The target is EspC, an excreted virulence factor of the type VII (ESX) secretion system of Actinomycetes. The site is a largely nonpolar helical surface bordered by loops. The binder has 77 residues and reaches it mainly through helix 3, with helices 1 and 2 at the edges.

Target sequence: MTETPNESATTLTEDEKKTVRSAALRAGALVAQAEPGFLDTFKESFAASKAVKTASPEVQKLVGGGLPEMPSGSKDDVTARTIELLQQAVGILTAKAPQLVEEYKQVVLQSAKDVAAAADDTSHGETAAIGQIERALAG

Starting binder: SEEEEEKFVEAAEKIMKKVQKMGKDELEEFIKKVEKAIKKAIKKLKSADKEEKKVIKRKIKILIFLLFYLFVFFDLQ

This is the structural model for those sequences.
Amino acid sequence: MTETPNESATTLTEDEKKTVRSAALRAGALVAQAEPGFLDTFKESFAASKAVKTASPEVQKLVGGGLPEMPSGSKDDVTARTIELLQQAVGILTAKAPQLVEEYKQVVLQSAKDVAAAADDTSHGETAAIGQIERALAG
Amino acid sequence: SEEEEEKFVEAAEKIMKKVQKMGKDELEEFIKKVEKAIKKAIKKLKSADKEEKKVIKRKIKILIFLLFYLFVFFDLQ
Repeated sequence: MTETPNESATTLTEDEKKTVRSAALRAGALVAQAEPGFLDTFKESFAASKAVKTASPEVQKLVGGGLPEMPSGSKDDVTARTIELLQQAVGILTAKAPQLVEEYKQVVLQSAKDVAAAADDTSHGETAAIGQIERALAG
Repeated sequence: SEEEEEKFVEAAEKIMKKVQKMGKDELEEFIKKVEKAIKKAIKKLKSADKEEKKVIKRKIKILIFLLFYLFVFFDLQ
């Protein structure tokens, strides 16, 4: 057995990679979905992508490297699953790529804040969503 | 219904796979189509009954998520 099987302890599995990227993308979308009217979706999507672009190549690959888990269900279902994915993502990175944890948290939180700032006015719903994301990232 | 949402999610996933093969101009035009779909769905909410609103709102969430994915992918190209 070679020292580099697909399932080594230091290498994220495909499911773990999907969790990490899904959490990041869904967090930004959660803030956008909290805004009434959905009128600024283009600006918000652009703002979220800019935050990802400032990340290191390693974090960019984690977020953009494949297909994410799609949101489904009620607003409460979507929120709860997104929080769960964020907690799982931080746990995975803490265990297997601890050097990326703080940058990942910063990129995710900054992306969410940039989405809220791109809207006309930041709503109570957007502020609440950012708080939920921040708490989920802290563990 | 939840079956309709699952089919819509599956269609969106197929679109995301196809997007990975699009050129910049084609992708930019597709992003505009997704934006139009969101605006059209928001307009339909105004006249929808309670059951239609549930379905339309769930589709809008999926379309917003698709739009976010497209922008992240587009900017990383």

All structures and changes in binding described here are computed, and none has been confirmed by measurement. Each mutant is compared with the parent sequence, the best design so far, and replaces it only if predicted to bind better. Mutations always refer to the binder.

## F65Y

Binder F65, in helix 3, lies against target L25, R26, P68, M70 and P71. The F65Y mutant is predicted to bind worse and is dropped. The tyrosine touches target A29 and P71 and hydrogen-bonds to Q33, but leaves the other partners. The hydroxyl probably draws the ring out of a good nonpolar seat.

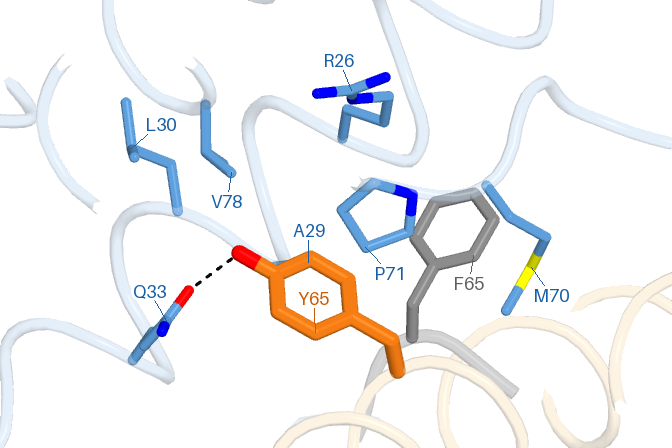
F65Y near target R26, Q33, M70 and P71, with the old side chain gray, the new one orange and target residues blue. Each close-up shows one of several predicted models, with close polar atoms joined by dashes; the description keeps to bonds found in a majority of the models.

## L76F

Near the end of helix 3, binder L76 touches target Q60. Between the parent sequence and L76F, the predicted better binder is the parent. The ring adds target K61, G64 and G65, while binder D75 loses its packing with target S49. The extra bulk may disturb the helix end.

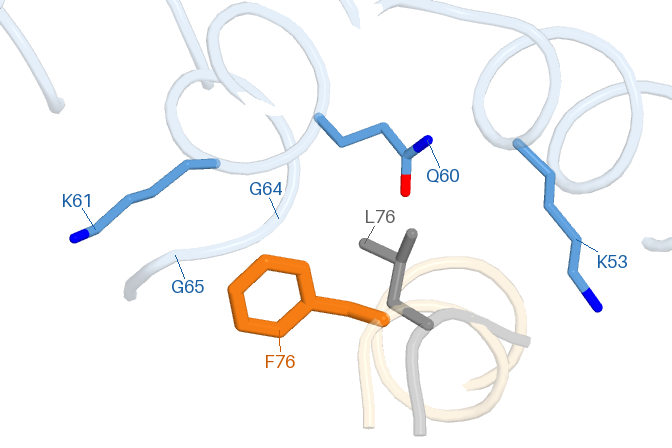
L76F with target Q60, K61, G64 and G65.

## V9G

Binder V9, in helix 1, rests on target M70. V9G reduces predicted engagement. Glycine makes no lasting contact, and the hydrogen bond from binder E5 to the target G73 backbone disappears. Losing the side chain likely loosens helix 1 against this loop.

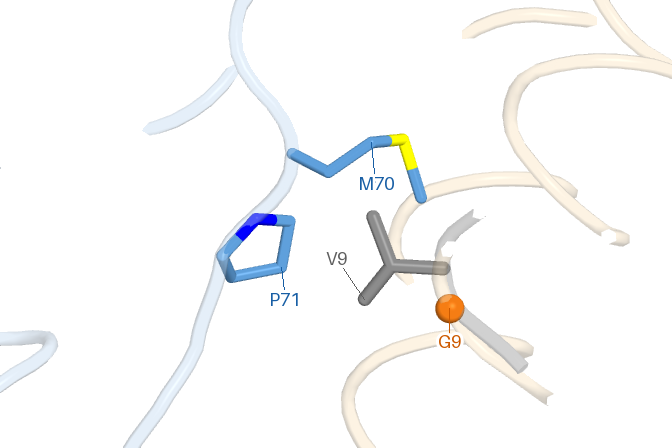
V9G beside target M70 and P71.

## I42Y

In helix 2, binder I42 contacts target F38. With I42Y, the binder is predicted to be comparable to the parent sequence, which stays. Tyrosine keeps F38 and adds target G37, so this edge seems to have room for a ring without rewarding it.

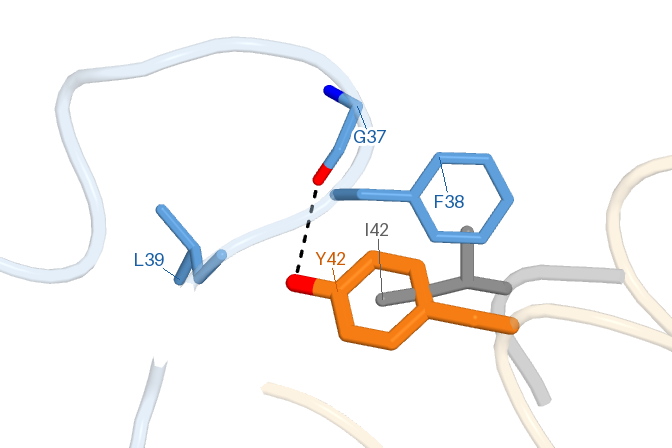
I42Y with target G37, F38 and L39.

## Y69R

Binder Y69, in helix 3, leans on target P68. Y69R makes predicted binding far weaker. The arginine cannot be placed reliably, so there are no new contacts to interpret. A flexible, charged chain is plausibly a poor substitute for a ring against proline.

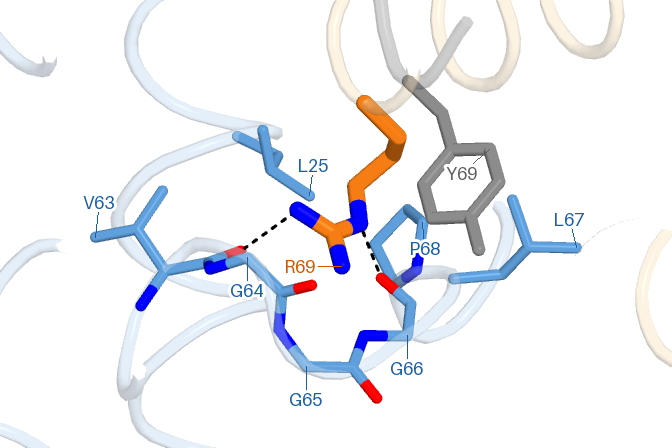
Y69R among target L25, G66, L67 and P68.

## I60V and L76F

Both mutations lie in helix 3, where binder I60 touches target F38 and binder L76 touches target Q60. This mutant is dropped, with weaker predicted binding. F76 sits as it did before, while V60 and binder I42 both lose target F38, and binder E35 approaches the like charge of target D40. Since L76F is unfavorable alone, the cost of I60V is unclear.

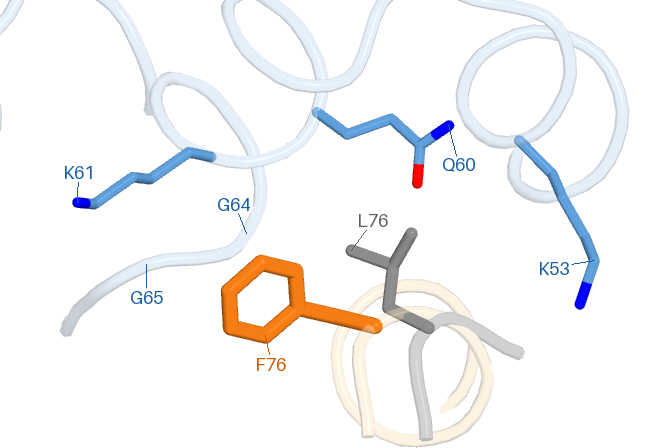
L76F, from the double mutant, with target Q60, K61, G64 and G65.

## V9M

V9M lengthens the helix 1 side chain that meets target M70. Of the two sequences, the parent is expected to bind better. Methionine keeps M70 and reaches target S72, but binder E5 again loses its hydrogen bond to target G73. With both glycine and methionine unfavorable, valine may simply set the right spacing.

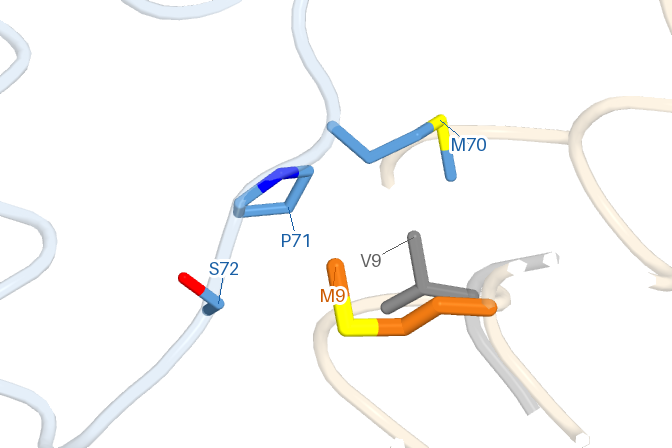
V9M with target M70, P71 and S72.

## V72I

Binder V72, in helix 3, sits against target L25 and S49. Modelled engagement with V72I is about the same, so valine stays. Isoleucine also reaches target V52 and V63; the added methyl group apparently fits but buys little.

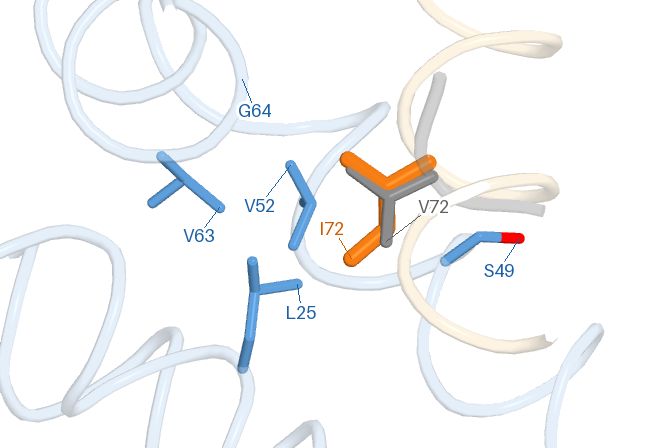
V72I with target L25, S49, V52 and V63.

## E5K

Binder E5, early in helix 1, hydrogen-bonds to the backbone of target G73. The binder with E5K is predicted to be weaker than the parent sequence. The lysine's placement is uncertain, but it cannot accept a hydrogen bond as glutamate does, which may account for the loss.

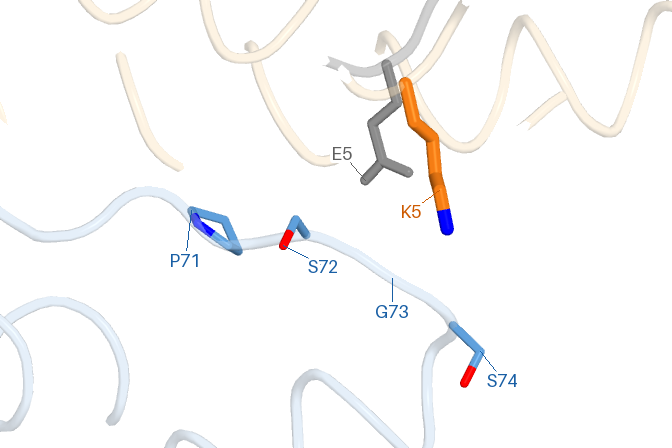
E5K beside target S72, G73 and S74.

## D75V

Near the end of helix 3, binder D75 touches and hydrogen-bonds to target S49. D75V makes predicted binding far stronger and becomes the parent sequence. Valine lies against target S49 and K53, and its backbone hydrogen-bonds to K53. Partly burying a carboxylate probably costs more than the serine hydrogen bond repays, whereas valine can cover the lysine's aliphatic stem.

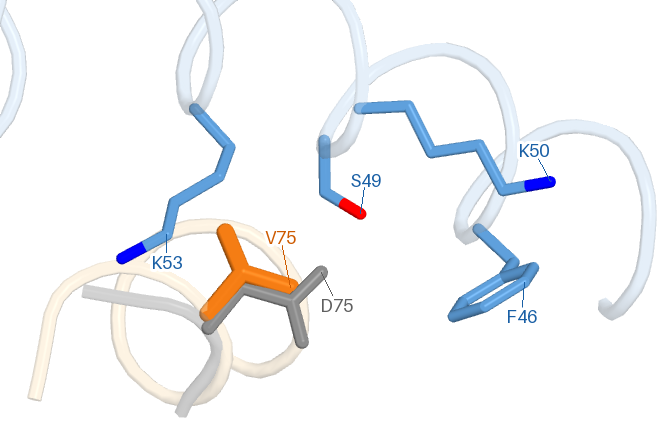
D75V with target F46, S49 and K53.

## V55I

Binder V55, in helix 3, has no stable contact with the target. The V55I mutant is predicted to bind better and is kept. Isoleucine makes no such contact either, so the interface does not explain the gain. Better packing within the binder is one possibility.

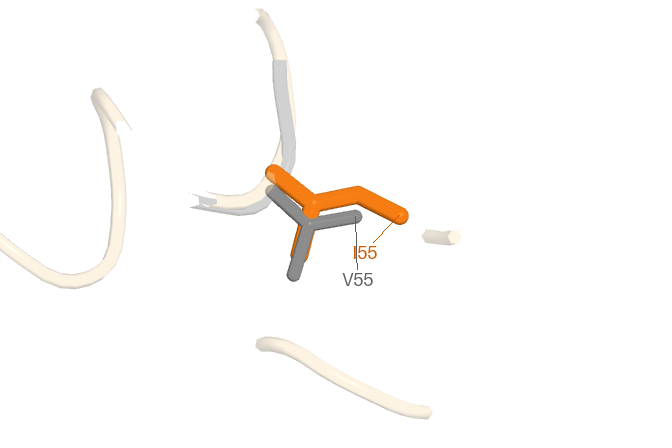
V55I, with no target residue close enough to be drawn.

## I42R and F65L

In the current parent sequence, I42 of helix 2 only grazes target P36 and G37, while F65 of helix 3 contacts target L25, R26, A29, P68, M70 and P71. The prediction favors the parent over this mutant. R42 hydrogen-bonds to the target F38 backbone and L65 gives up only A29, but binder E5 and R58 lose their hold on target G73. Neither mutation can be blamed individually.

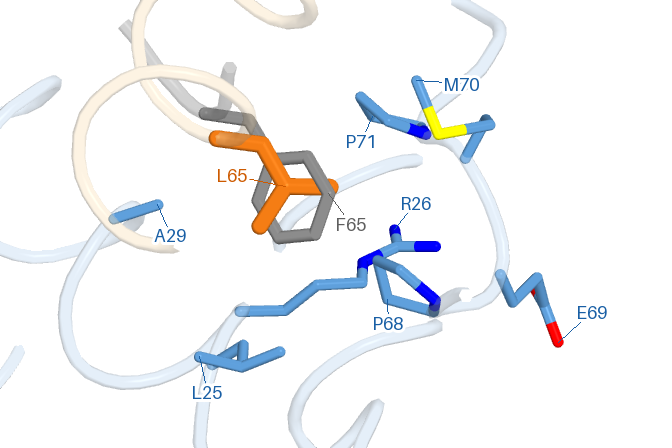
F65L, from the double mutant, with target L25, R26, P68, M70 and P71.

## K17L

Binder K17, in helix 1, touches target L67. K17L leaves predicted engagement about level and is not carried forward. Leucine meets the same residue, suggesting that the lysine's methylene groups already supply enough nonpolar surface.

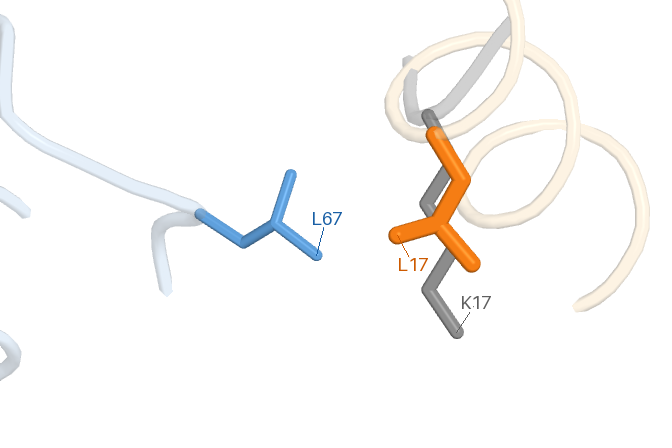
K17L beside target L67.

## F68S

Binder F68, in the middle of helix 3, nestles against target G28, A29, A48 and V115. With F68S, the binder is expected to be weaker than the parent sequence. Serine merely brushes target A29 and S45. The small target side chains here appear to leave a hollow that a ring fills and serine cannot.

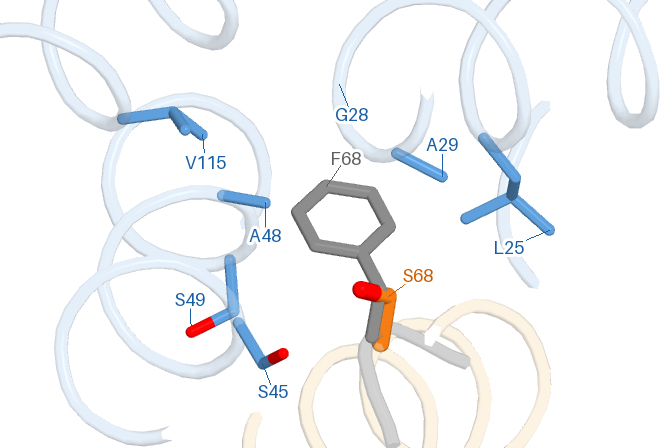
F68S with target G28, A29, S45, A48 and V115.

## V19A and F65L

Binder V19, in helix 1, makes no lasting target contact, while F65 occupies its helix 3 seat between target L25 and the loop around M70. Together, V19A and F65L strengthen predicted binding, and both enter the parent sequence.

A19 also stays clear of the target, and L65 retains target L25, R26, M70 and P71. Binder I42, L45 and I60 gain contact with target F38, though the E5 hydrogen bond is lost. The helices may settle differently, but F65L has not been tried alone and its pairing with I42R went the other way, so the credit belongs to the pair.

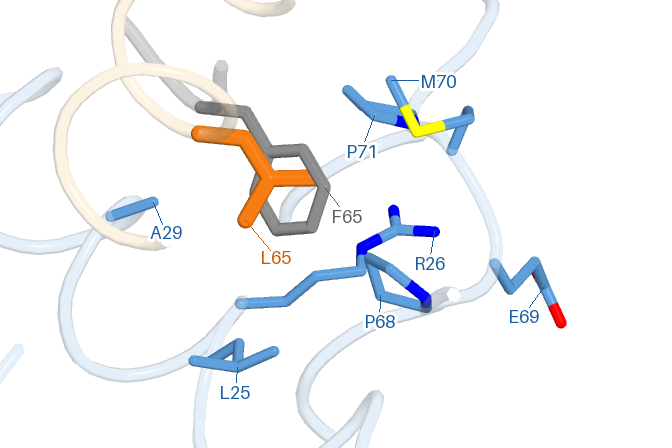
F65L, made alongside V19A, with target L25, R26, M70 and P71.

## Y69E

Binder Y69 in helix 3 now contacts target L25, G66 and P68 and hydrogen-bonds to the G66 backbone. The Y69E mutant is predicted to bind far worse and is discarded. Glutamate keeps only L25, and binder M16 also loses target P68. Both charges fare badly here, which suggests that the loop needs the broad, uncharged ring.

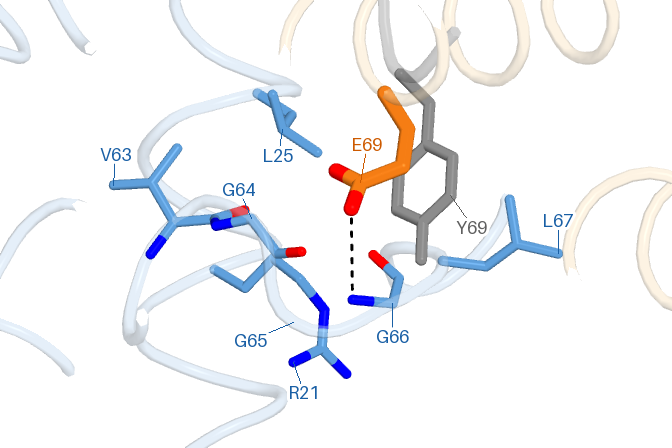
Y69E among target R21, L25, G66 and L67.

## Q20N and R58K

Binder Q20, in helix 1, skims target G66 and L67, and R58, in helix 3, rests on target G73. The parent sequence is predicted to be by far the better binder. N20 has no stable contact, K58 hardly reaches G73, and binder V75 loses target F46. Both side chains are shorter, but such modest contact changes explain neither the size of the drop nor which mutation drives it.

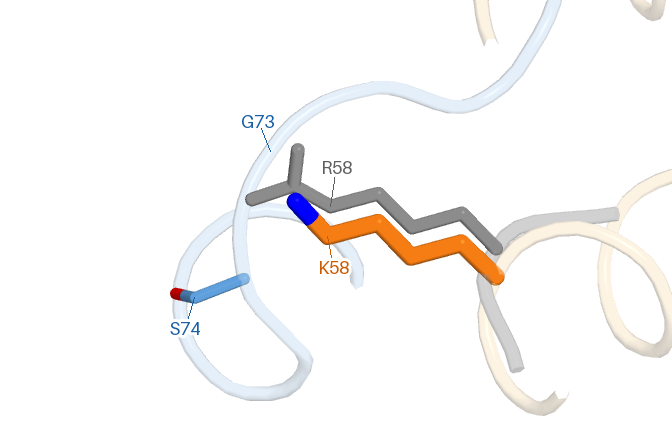
R58K, from the double mutant, beside target G73 and S74.

## F71V

Binder F71, in helix 3, lies across target F42, S45 and F46. F71V improves predicted engagement and joins the parent sequence. Valine keeps the same partners, binder I38 gains target T41, and binder E5 recovers its hydrogen bond to target G73, though some contacts elsewhere lapse. Against target phenylalanines, a smaller side chain may let the helix seat more comfortably.

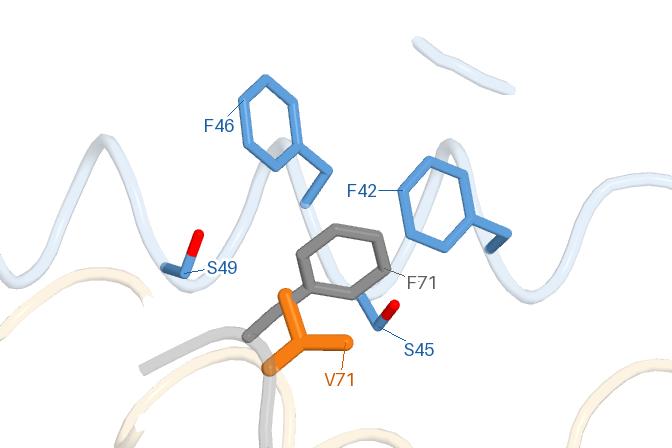
F71V with target F42, S45 and F46.

## M16F and R58M

Binder M16, in helix 1, touches target L67, P68 and M70, while R58 in helix 3 meets target G73. With M16F and R58M, the binder is predicted to be weaker than the parent sequence. F16 keeps its partners and M58 adds target P71 and S72, but binder E5 loses its hydrogen bond and binder L65 loses target P71. The pair may shift the loop, though their separate effects are unknown.

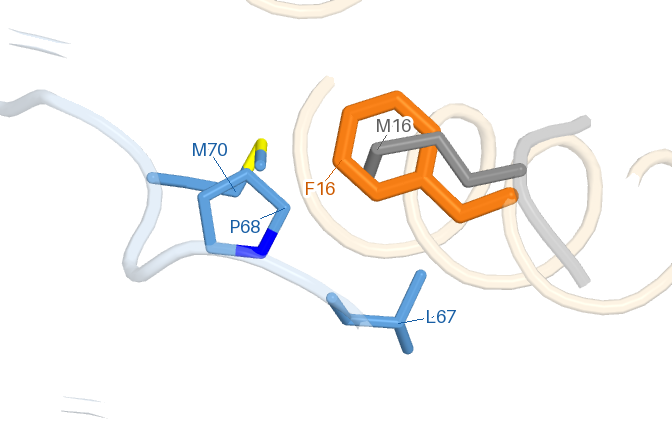
M16F, from the double mutant, with target L67, P68 and M70.

## What the target wants

The best design carries V19A, V55I, F65L, F71V and D75V. It is predicted to bind far better than the starting sequence, with a confidently modelled interface.

Final binder: SEEEEEKFVEAAEKIMKKAQKMGKDELEEFIKKVEKAIKKAIKKLKSADKEEKKIIKRKIKILILLLFYLVVFFVLQ

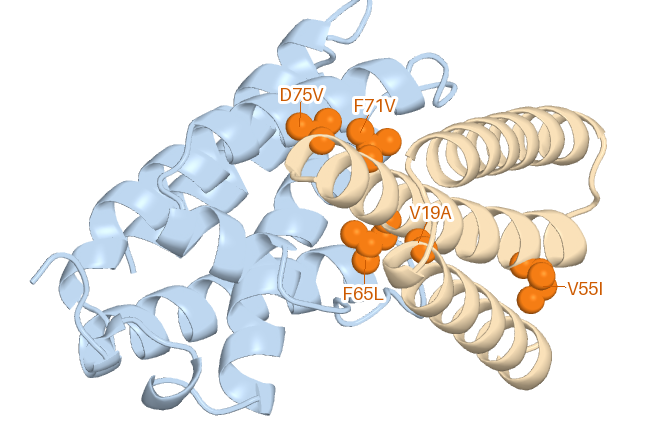
The final complex, with the target pale blue, the binder pale orange and side chains that differ from the start as orange spheres.

The predictions favor a mostly nonpolar face on binder helix 3, with side chains sized to their surroundings. They favor phenylalanine at binder position 68, in the hollow by target G28, A29 and A48, and tyrosine at 69, against the loop at target P68. Leucine at 65, kept together with V19A, bridges target L25 and M70. Compact side chains suit the rest: valine at 71 against target F42 and F46, valine or isoleucine at 72, and leucine at 76. The largest predicted gain comes from valine in place of aspartate at 75, beside target S49 and K53.

At the edge, the predictions favor keeping binder E5 and V9, which hold the target loop from M70 to G73 together with binder M16 and R58, although those last residues are changed only in pairs. Binder positions 17 and 42 tolerate leucine and tyrosine respectively, and positions away from the target, such as 55, can still matter.

The predictions argue against either charge at binder position 69, serine at 68, tyrosine at 65, phenylalanine at 76, lysine at 5, glycine or methionine at 9, and Q20N combined with R58K. Touching more of the target does not by itself improve predicted binding.